Mutating a nanobody against a Lentzea HEAT repeat protein

The target is a HEAT repeat-containing protein from Lentzea jiangxiensis, possibly a single domain of it: MDGDIDNPRLLENSLAQAPADTFRHDLLALAVSRSPSIRAFAAHCWTQIGDSEEGIGRRLASDPAGVVRLALAHGLTSTAKTGIDDIRRILRDDCRFSVRAAVQQSDQRC

The starting nanobody, numbered sequentially like the target: QVQLVESGGGLVQAGGSLRLSCAASRRTSSIMTMAWFRQAPGKEREFVAKIIWRVGITTYGDSVKGRFTISRDKGKNTVYLQMDSLKPEDTAVYYCAARRRFSDDDGPELYDYWGQGTQVTVSS

Modelled complex:
């Protein structure tokens, strides 16, 4: 376990101190970090930055770590992004039930 | 500008414990990472531990992993280093550092702000 990132409520609380946009310039570096917890944080930030690069999201949707894919799916619940049906599709077929369940909830918001 | 002030250093016997503190100025909104470094006499400054300030994700140098714990209290703008199972090889000046941009690279040249250092001496 690498800090507080695996708890979505704690992640949301961390972002309450600054908008995800403050991490815009670090987003790619965070998304390719050796740490799955840091990449999970990047996944959340990616969903909250409306014009963040779609390629980063596709990379994170196929991340080998389930914690990263779960963070992405949870971030889609409140995402500022549009045109992400391909990413939702990837997560809907995820091998982890928790990821599939999280992306299902984000679909109901649309 | 961020000002960093370390405290908690001192003399301790091998196997003992110390807790270092680093208080940051109230202007921490631009800080991505806070870290501890150390420098023993005649050696270069060595990465000890870091924490991604806003989310609490931690990383440790190999020589301290399992013995040291970095943590933070966001309400007090303070980062801590709990040092357990101390060895004479841990003797060094310990520095608090902070940086604005993220990198997996822990080189000291990448850190923007530095404290004055606090001496830790571990006697055998």
């Amino acid at each position: 376990m690498d800090g507080d990132i695996d708890n979505p409520r704690l992640l949301e609380n961390s972002l309450a101190q600054a908008p995800a946009d403050t991490f815009r310039h670090d987003l790619l570096a965070l998304a390719v970090s050796r740490s799955p917890s840091i990449r999970a944080f990047a996944a959340h930030c990616w969903t909250q930055i409306g014009d963040s690069e779609e390629g980063i999201g596709r990379r994170l949707a196929s991340d080998p770590a389930g914690v990263v894919r779960l963070a992405l799916a949870h971030g889609l619940t409140s995402t500022a992004k549009t045109g992400i049906d391909d990413i939702r599709r990837i997560l809907r077929d995820d091998c982890r039930f928790s990821v599939r369940a999280a992306v299902q909830q984000s679909d109901q918001r649309c | 500008q961020v000002q960093l002030v370390e405290s908690g250093g001192g003399l301790v016997q091998a196997g003992g414990s110390l807790r270092l503190s680093c208080a940051a100025s109230r202007r921490t909104s631009s800080i991505m990472t806070m870290a501890w470094f150390r420098q023993a006499p005649g050696k270069e400054r060595e990465f000890v531990a870091k924490i991604i300030w806003r989310v609490g994700i931690t990383t440790y140098g190999d020589s301290v992993k399992g013995r040291f714990t970095i943590s933070r209290d966001k309400g007090k703008n303070t980062v801590y280093l709990q040092m357990d199972s101390l060895k004479p090889e841990d003797t060094a000046v310990y520095y608090c550092a902070a940086r604005r941009r993220f990198s997996d690279d822990d080189g000291p040249e990448l850190y923007d702000y530095w404290g004055q250092g606090t001496q830790v001496t571990v006697s055998s």

All structures and binding effects here are computed rather than measured, and may be mistaken.

The binder's Asp104, in CDR3, hydrogen-bonds to target Ser33 and Arg34 and forms a salt bridge with the latter. Would you expect D104Y to help engagement?

Result: No, it should hinder engagement severely, and the starting design remains the incumbent, the best so far. No reliable pose emerges. A bulky, neutral ring probably cannot replace the carboxylate.

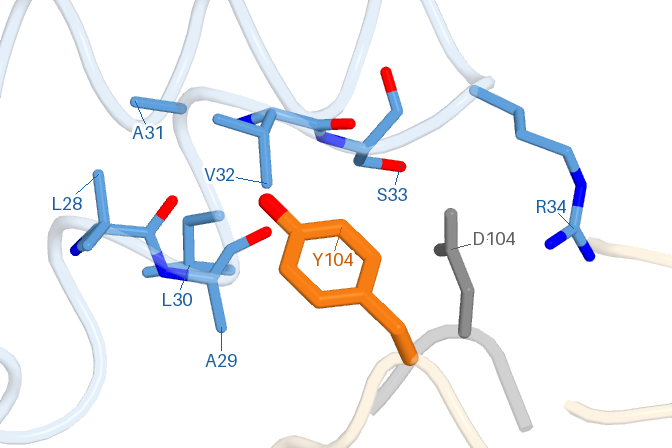
D104Y overlaid on the earlier pose near target Ser33 and Arg34, with the old side chain gray, the new one orange and target residues blue. The close-ups each come from a single predicted structure, whose polar contacts are dashed; the text counts only contacts that most of the models share.

In CDR3, Phe102 rests against target Asp26, Ala29, Leu30, Ser33 and Ile38, its backbone bonding to Asp26. Does F102Y give the target a stronger partner?

Result: No, a roughly equivalent one is predicted, so the incumbent stays. The pose shifts and the Ser33 contact goes, but the similar ring keeps the rest.

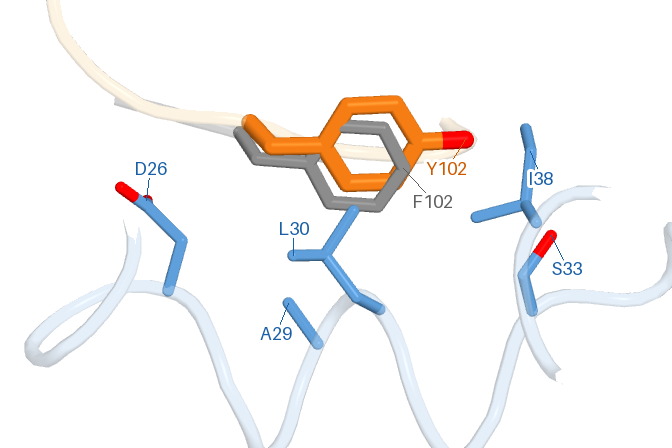
F102Y among target Asp26, Ala29, Leu30, Ser33 and Ile38, with the old binder overlaid on the new pose.

In CDR2, Val55 touches target Phe41, while Ile57 touches target Ile5, Ser37 and Ile38. With V55I and I57F together, does binding drop?

Result: No, predicted binding climbs, and this becomes the incumbent. Both residues keep the same partners. Larger hydrophobic side chains may fill this mostly nonpolar surface better, though neither mutation can be credited alone.

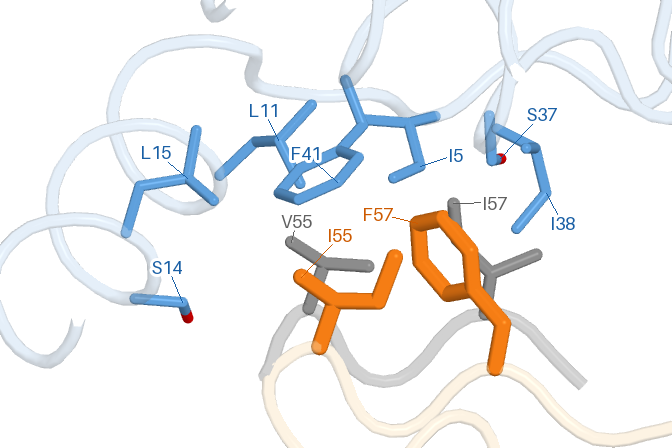
V55I and I57F beside target Ile5, Ser37, Ile38 and Phe41.

Arg54 of CDR2 lies against target Ala18 and Phe23. Would you expect R54F to help?

Result: No, modelled engagement seems unaffected, and the mutation is left behind. The ring keeps both contacts and adds target Thr22, while the binder's Ile55 backbone bonds to target Ser14. Arginine's charge appears dispensable here.

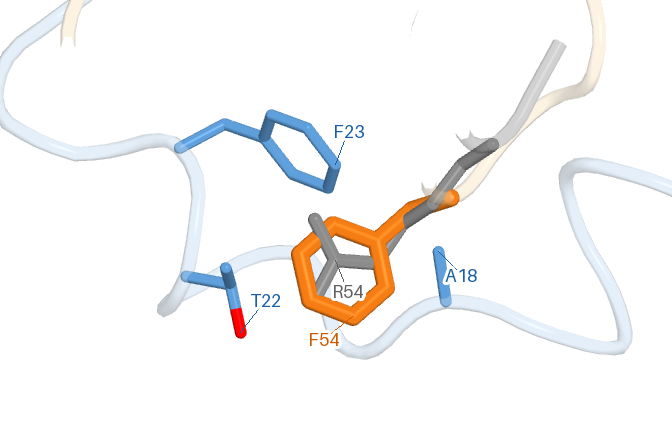
R54F beside target Ala18, Thr22 and Phe23.

The binder's Phe102 covers the target patch around Ala29, Leu30 and Ile38. Does F102T make a stronger partner than the incumbent?

Result: No, a far weaker one is predicted, with no dependable pose. Threonine is probably too small and polar to cover that patch.

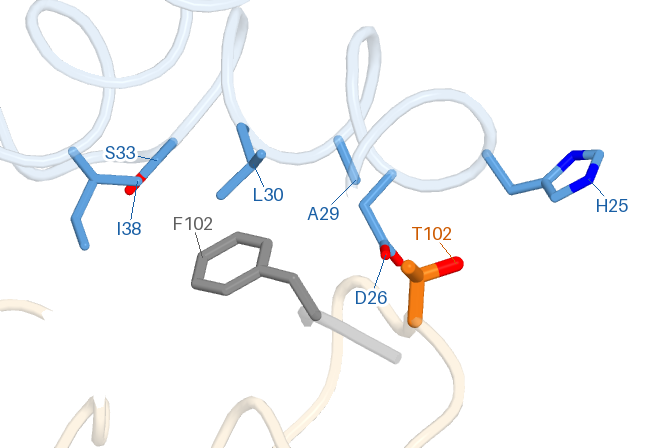
F102T overlaid on the earlier pose near target Ala29, Leu30 and Ile38.

Arg101 of CDR3 leans on target Asp26. Judge R101T: does binding drop?

Result: Yes, it drops in the prediction. Threonine only grazes Asp26, and new contacts elsewhere do not compensate. A long, positive side chain may better suit this acidic neighbor.

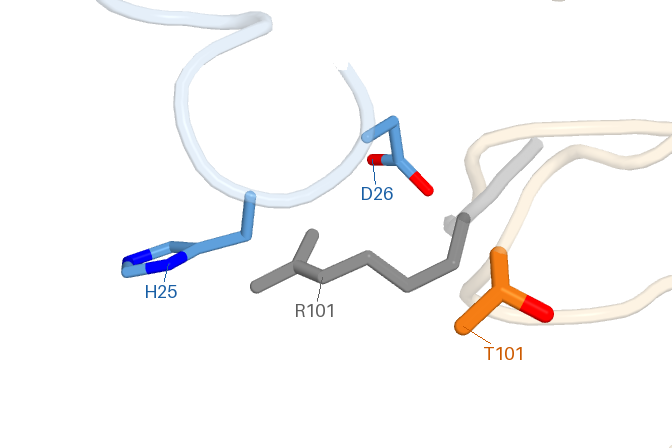
R101T beside target His25 and Asp26.

The binder's Asp104 pairs with target Ser33 and Arg34. Should D104L help engagement?

Result: No, it is expected to hinder it greatly, and no convincing pose is found. Leucine is close to aspartate in size, which suggests that the missing polar chemistry matters.

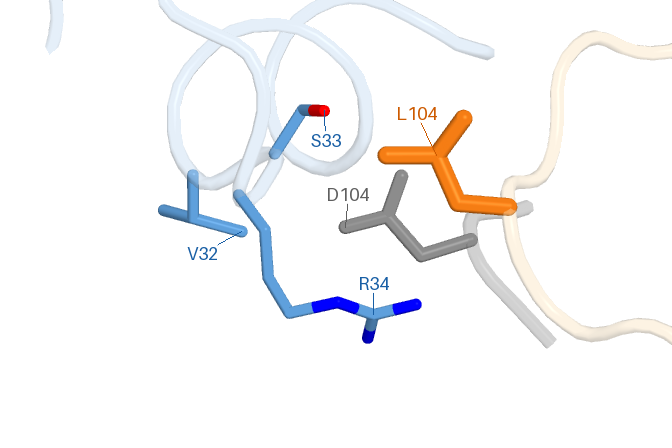
D104L overlaid on the earlier pose beside target Val32, Ser33 and Arg34.

The incumbent's Phe57 contacts target Ile5, Ser37 and Ile38. Does F57W offer a stronger partner?

Result: Yes, a stronger one is predicted, and it takes over as incumbent. Tryptophan also reaches target Leu10, Ser14 and Phe41, hydrogen-bonding to Ser14, while binder residues 56 and 58 bond to the backbone of target Gly3. The larger ring probably fills space that phenylalanine left open.

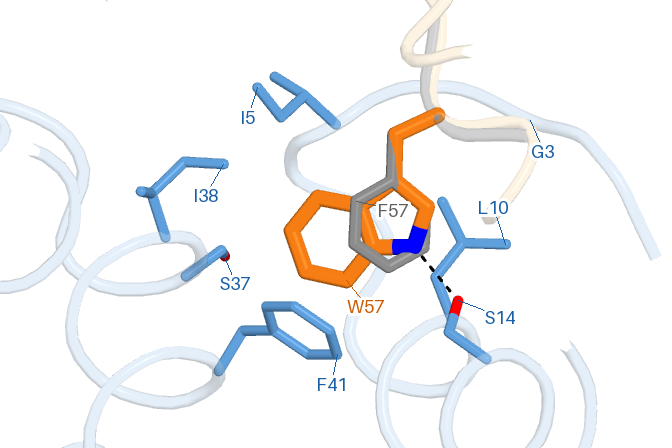
F57W among target Ile5, Leu10, Ser14, Ile38 and Phe41, with the old binder overlaid on the new pose.

Gly56 of CDR2 makes a backbone-to-backbone hydrogen bond with target Gly3. With G56T, does binding drop?

Result: Yes, computed binding drops. Threonine bonds to target Gln17 instead, and the binder's Trp57 loses target Ile5 and Ser14. The loop may need glycine's flexibility to seat itself.

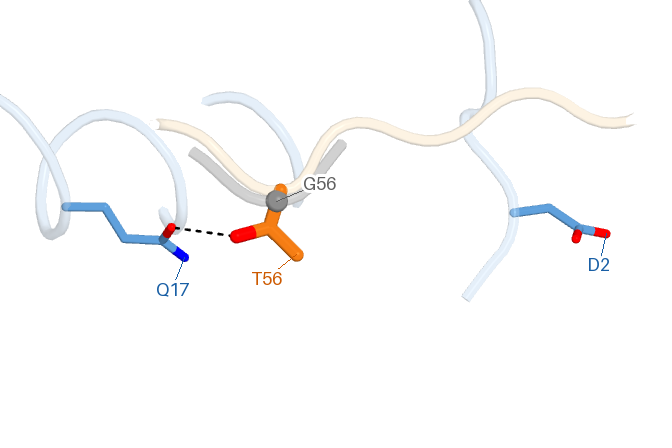
G56T near target Asp2 and Gln17.

The binder's Phe102 sits against target Ala29, Leu30 and Ile38. Would you expect F102M to help?

Result: No, it should hinder engagement badly, and the model settles on no trustworthy pose. Hydrophobicity alone seems insufficient without a flat, rigid ring.

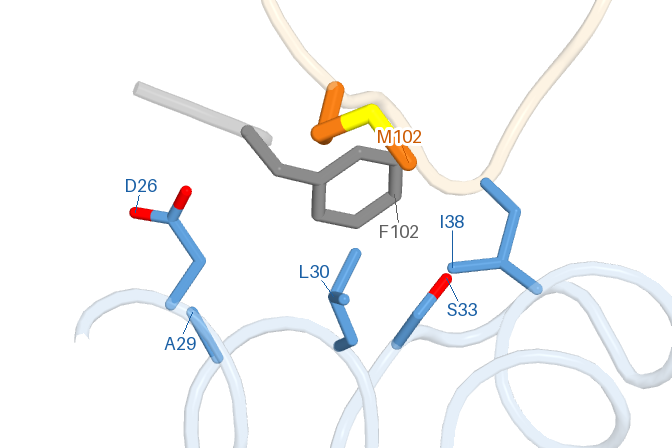
F102M near target Asp26, Ala29, Leu30, Ser33 and Ile38.

Arg100 of CDR3 only brushes target Asp26. Does R100Y give the target a stronger partner?

Result: No, a comparable one is predicted, and the incumbent stands. Tyrosine makes no lasting target contact, so this position probably contributes little directly.

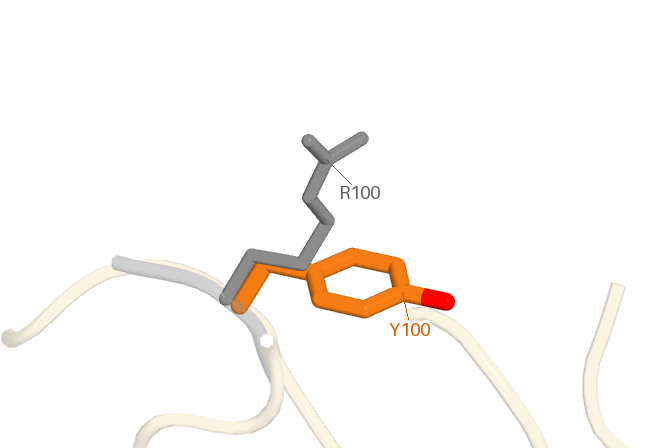
R100Y, with no target residue close enough to draw.

Thr58 of CDR2 hydrogen-bonds to the backbone of target Gly3 and Ile5. Judge T58Y: does binding drop?

Result: No, it climbs in the model, making this the incumbent. Tyrosine keeps the backbone-to-backbone bonds and lies against target Gly3 and Asp4, probably adding useful buried surface. The binder's Ile52 and Arg54 gain contact with target Phe23, although Trp57 loses target Ser14.

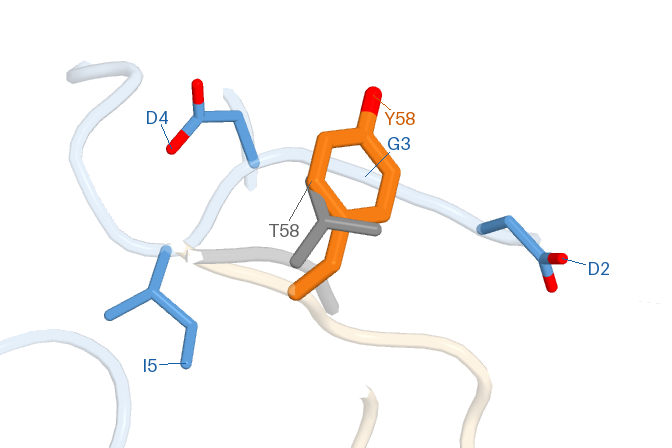
T58Y beside target Asp2, Gly3, Asp4 and Ile5.

Thr59 of CDR2 touches target Ile5 and bonds to target Asp6, while the binder's Asp104 holds target Ser33 and Arg34. Would T59S with D104E help?

Result: No, the pair should hinder engagement greatly. Serine loses Asp6 and scarcely reaches Ile5. Glutamate keeps the salt bridge but loses the bond to Arg34's backbone, perhaps through its extra length. Either mutation could be responsible.

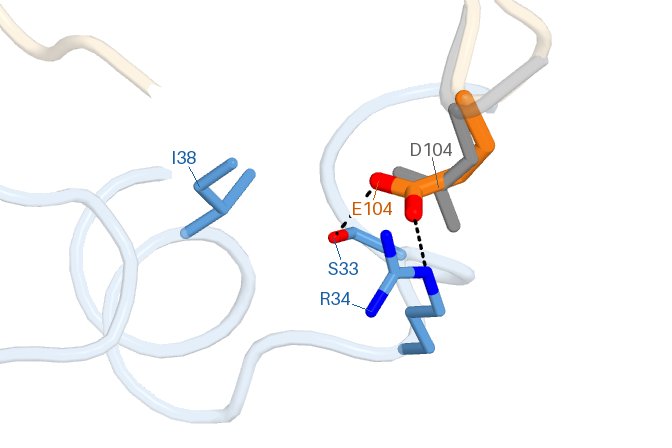
D104E beside target Ser33, Arg34 and Ile38.

The binder's Arg54 bonds to the backbone of target Thr22 and touches Phe23, while its Trp57 spans target Ile5, Leu10, Leu11, Leu15, Ser37, Ile38 and Phe41. Do R54I and W57Y make a stronger partner?

Result: No, a much weaker one is predicted, in a shifted pose. Isoleucine lacks the Thr22 bond, and tyrosine keeps only Ile38, turning toward target Gly3 and Ser35. Lost hydrophobic coverage is a plausible cause, but the two effects cannot be separated.

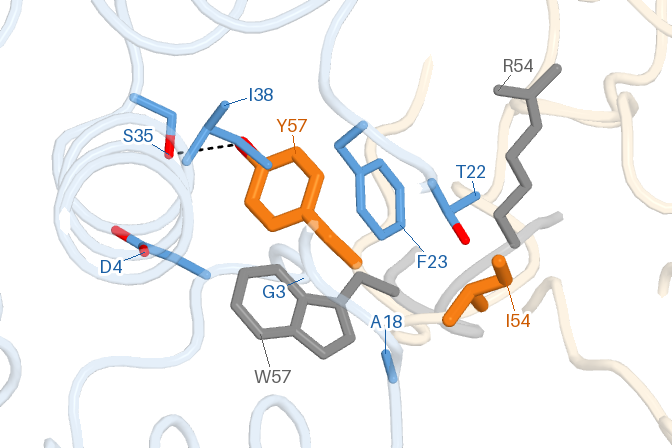
R54I and W57Y near target Gly3, Ala18, Phe23, Ser35 and Ile38.

The binder's Phe102 meets target Asp26, Ala29, Leu30, Ser33 and Ile38. With F102W, does binding drop?

Result: Yes, predicted binding drops. Tryptophan keeps all but Ser33. Tyrosine lost that contact too without a penalty, so the extra bulk is the likelier cause.

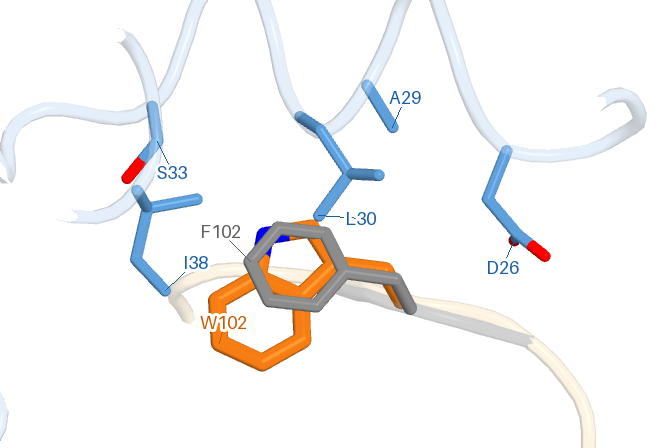
F102W among target Asp26, Ala29, Leu30, Ser33 and Ile38.

The binder's Asp104 sets its negative charge against target Arg34. Would you expect D104N to help?

Result: No, it should hinder engagement sharply. Asparagine bonds to target Ser33 and the Ala29 backbone but loses Arg34. Since its shape is nearly the same, the charge is probably crucial.

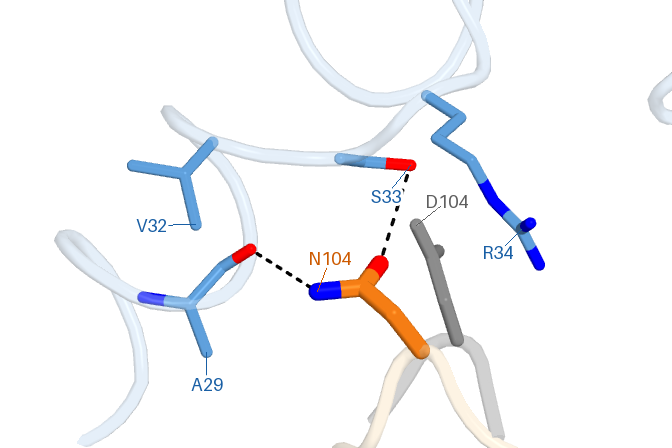
D104N beside target Ala29, Val32, Ser33 and Arg34.

The binder's Tyr58 and Thr59 run along target Gly3 to Asp6. Do Y58R and T59Y provide a stronger partner?

Result: No, a far weaker one is computed. Arginine forms a salt bridge with target Asp2 and the new tyrosine touches Gly3, but the backbone bonds from binder positions 56 and 58 vanish, as does the Asp6 bond. Together the mutations seem to disrupt the pairing of the chains.

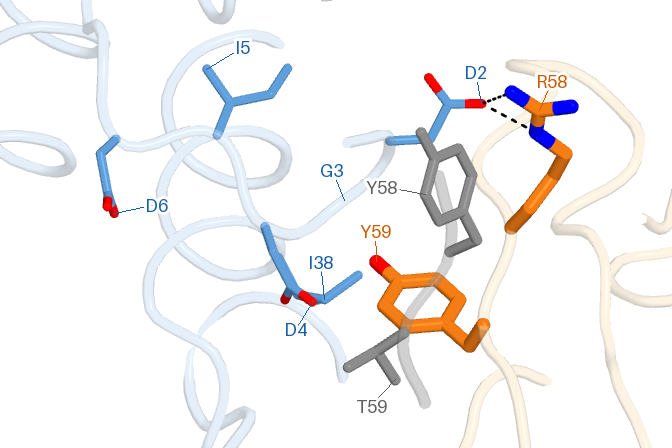
Y58R and T59Y along target Asp2 to Asp6.

The binder's Trp57 bridges target Ile5, Leu10, Leu11, Leu15, Ser37, Ile38 and Phe41. Judge W57L: does binding drop?

Result: Yes, it is predicted to drop. Leucine reaches only target Gly3, Ile5 and Leu11, and is probably too small to span the site.

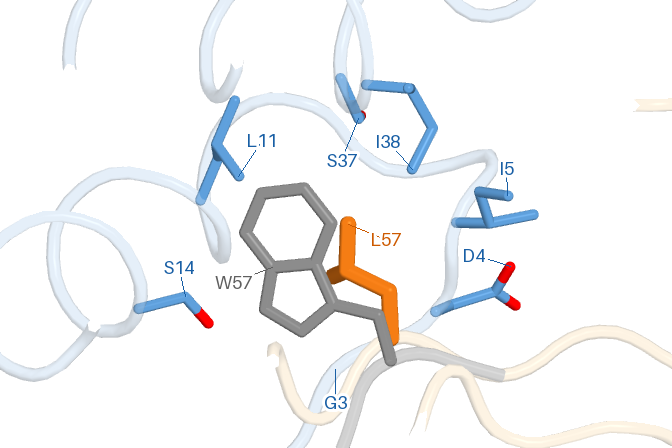
W57L near target Gly3, Ile5, Leu11 and Ile38.

The binder's Gly56 bonds to target Gly3, and its Phe102 covers the target's Leu30 patch. Would G56R with F102Y help?

Result: No, they should hinder engagement severely. Arginine keeps the Gly3 bond and touches target Asp2, tyrosine loses target Ser33, and the binder's Arg54 lets go of target Thr22 and Phe23. F102Y alone was neutral in the starting design, which casts suspicion on G56R without isolating it.

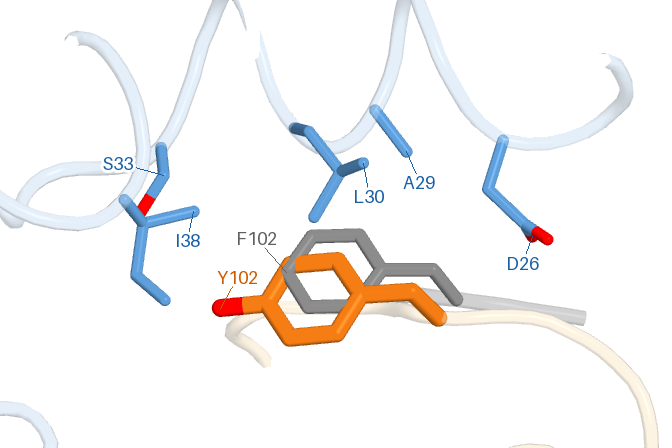
F102Y among target Asp26, Ala29, Leu30, Ser33 and Ile38.

The best design carries V55I, I57W and T58Y, and is predicted to bind far better than the start, with a confidently modelled interface: QVQLVESGGGLVQAGGSLRLSCAASRRTSSIMTMAWFRQAPGKEREFVAKIIWRIGWYTYGDSVKGRFTISRDKGKNTVYLQMDSLKPEDTAVYYCAARRRFSDDDGPELYDYWGQGTQVTVSS

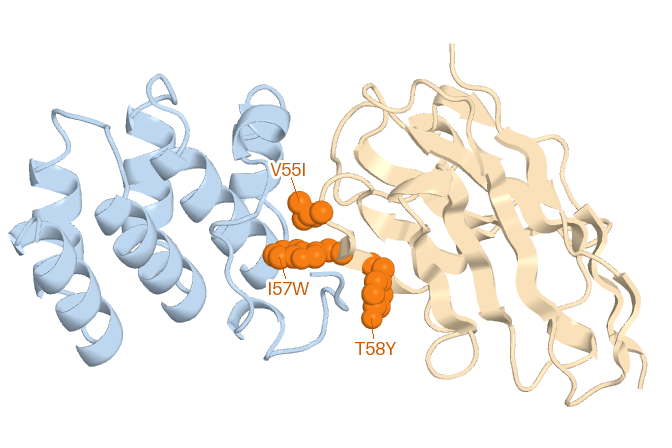
The final complex, with the target pale blue, the binder pale orange and side chains changed from the start as orange spheres.

What does this target want from a binder? In CDR3, the predictions favor aspartate at 104, short and negative against target Ser33 and Arg34, and phenylalanine at 102 over target Ala29, Leu30 and Ile38, with tyrosine tolerated alone. Arginine is preferred to threonine at 101.

In CDR2, they favor tryptophan at 57 across the target's hydrophobic surface, glycine at 56, and tyrosine at 58 with its backbone paired to target Gly3 and Ile5. The best design also has isoleucine at 55 against target Phe41 and threonine at 59 bonded to target Asp6, though neither was tested alone. Positions 54 and 100 each accept an aromatic replacement without predicted gain.

The predictions argue against removing the charge at 104, putting a non-aromatic or oversized residue at 102, shrinking 57, adding a side chain at 56, or trading the backbone pairing for a new salt bridge.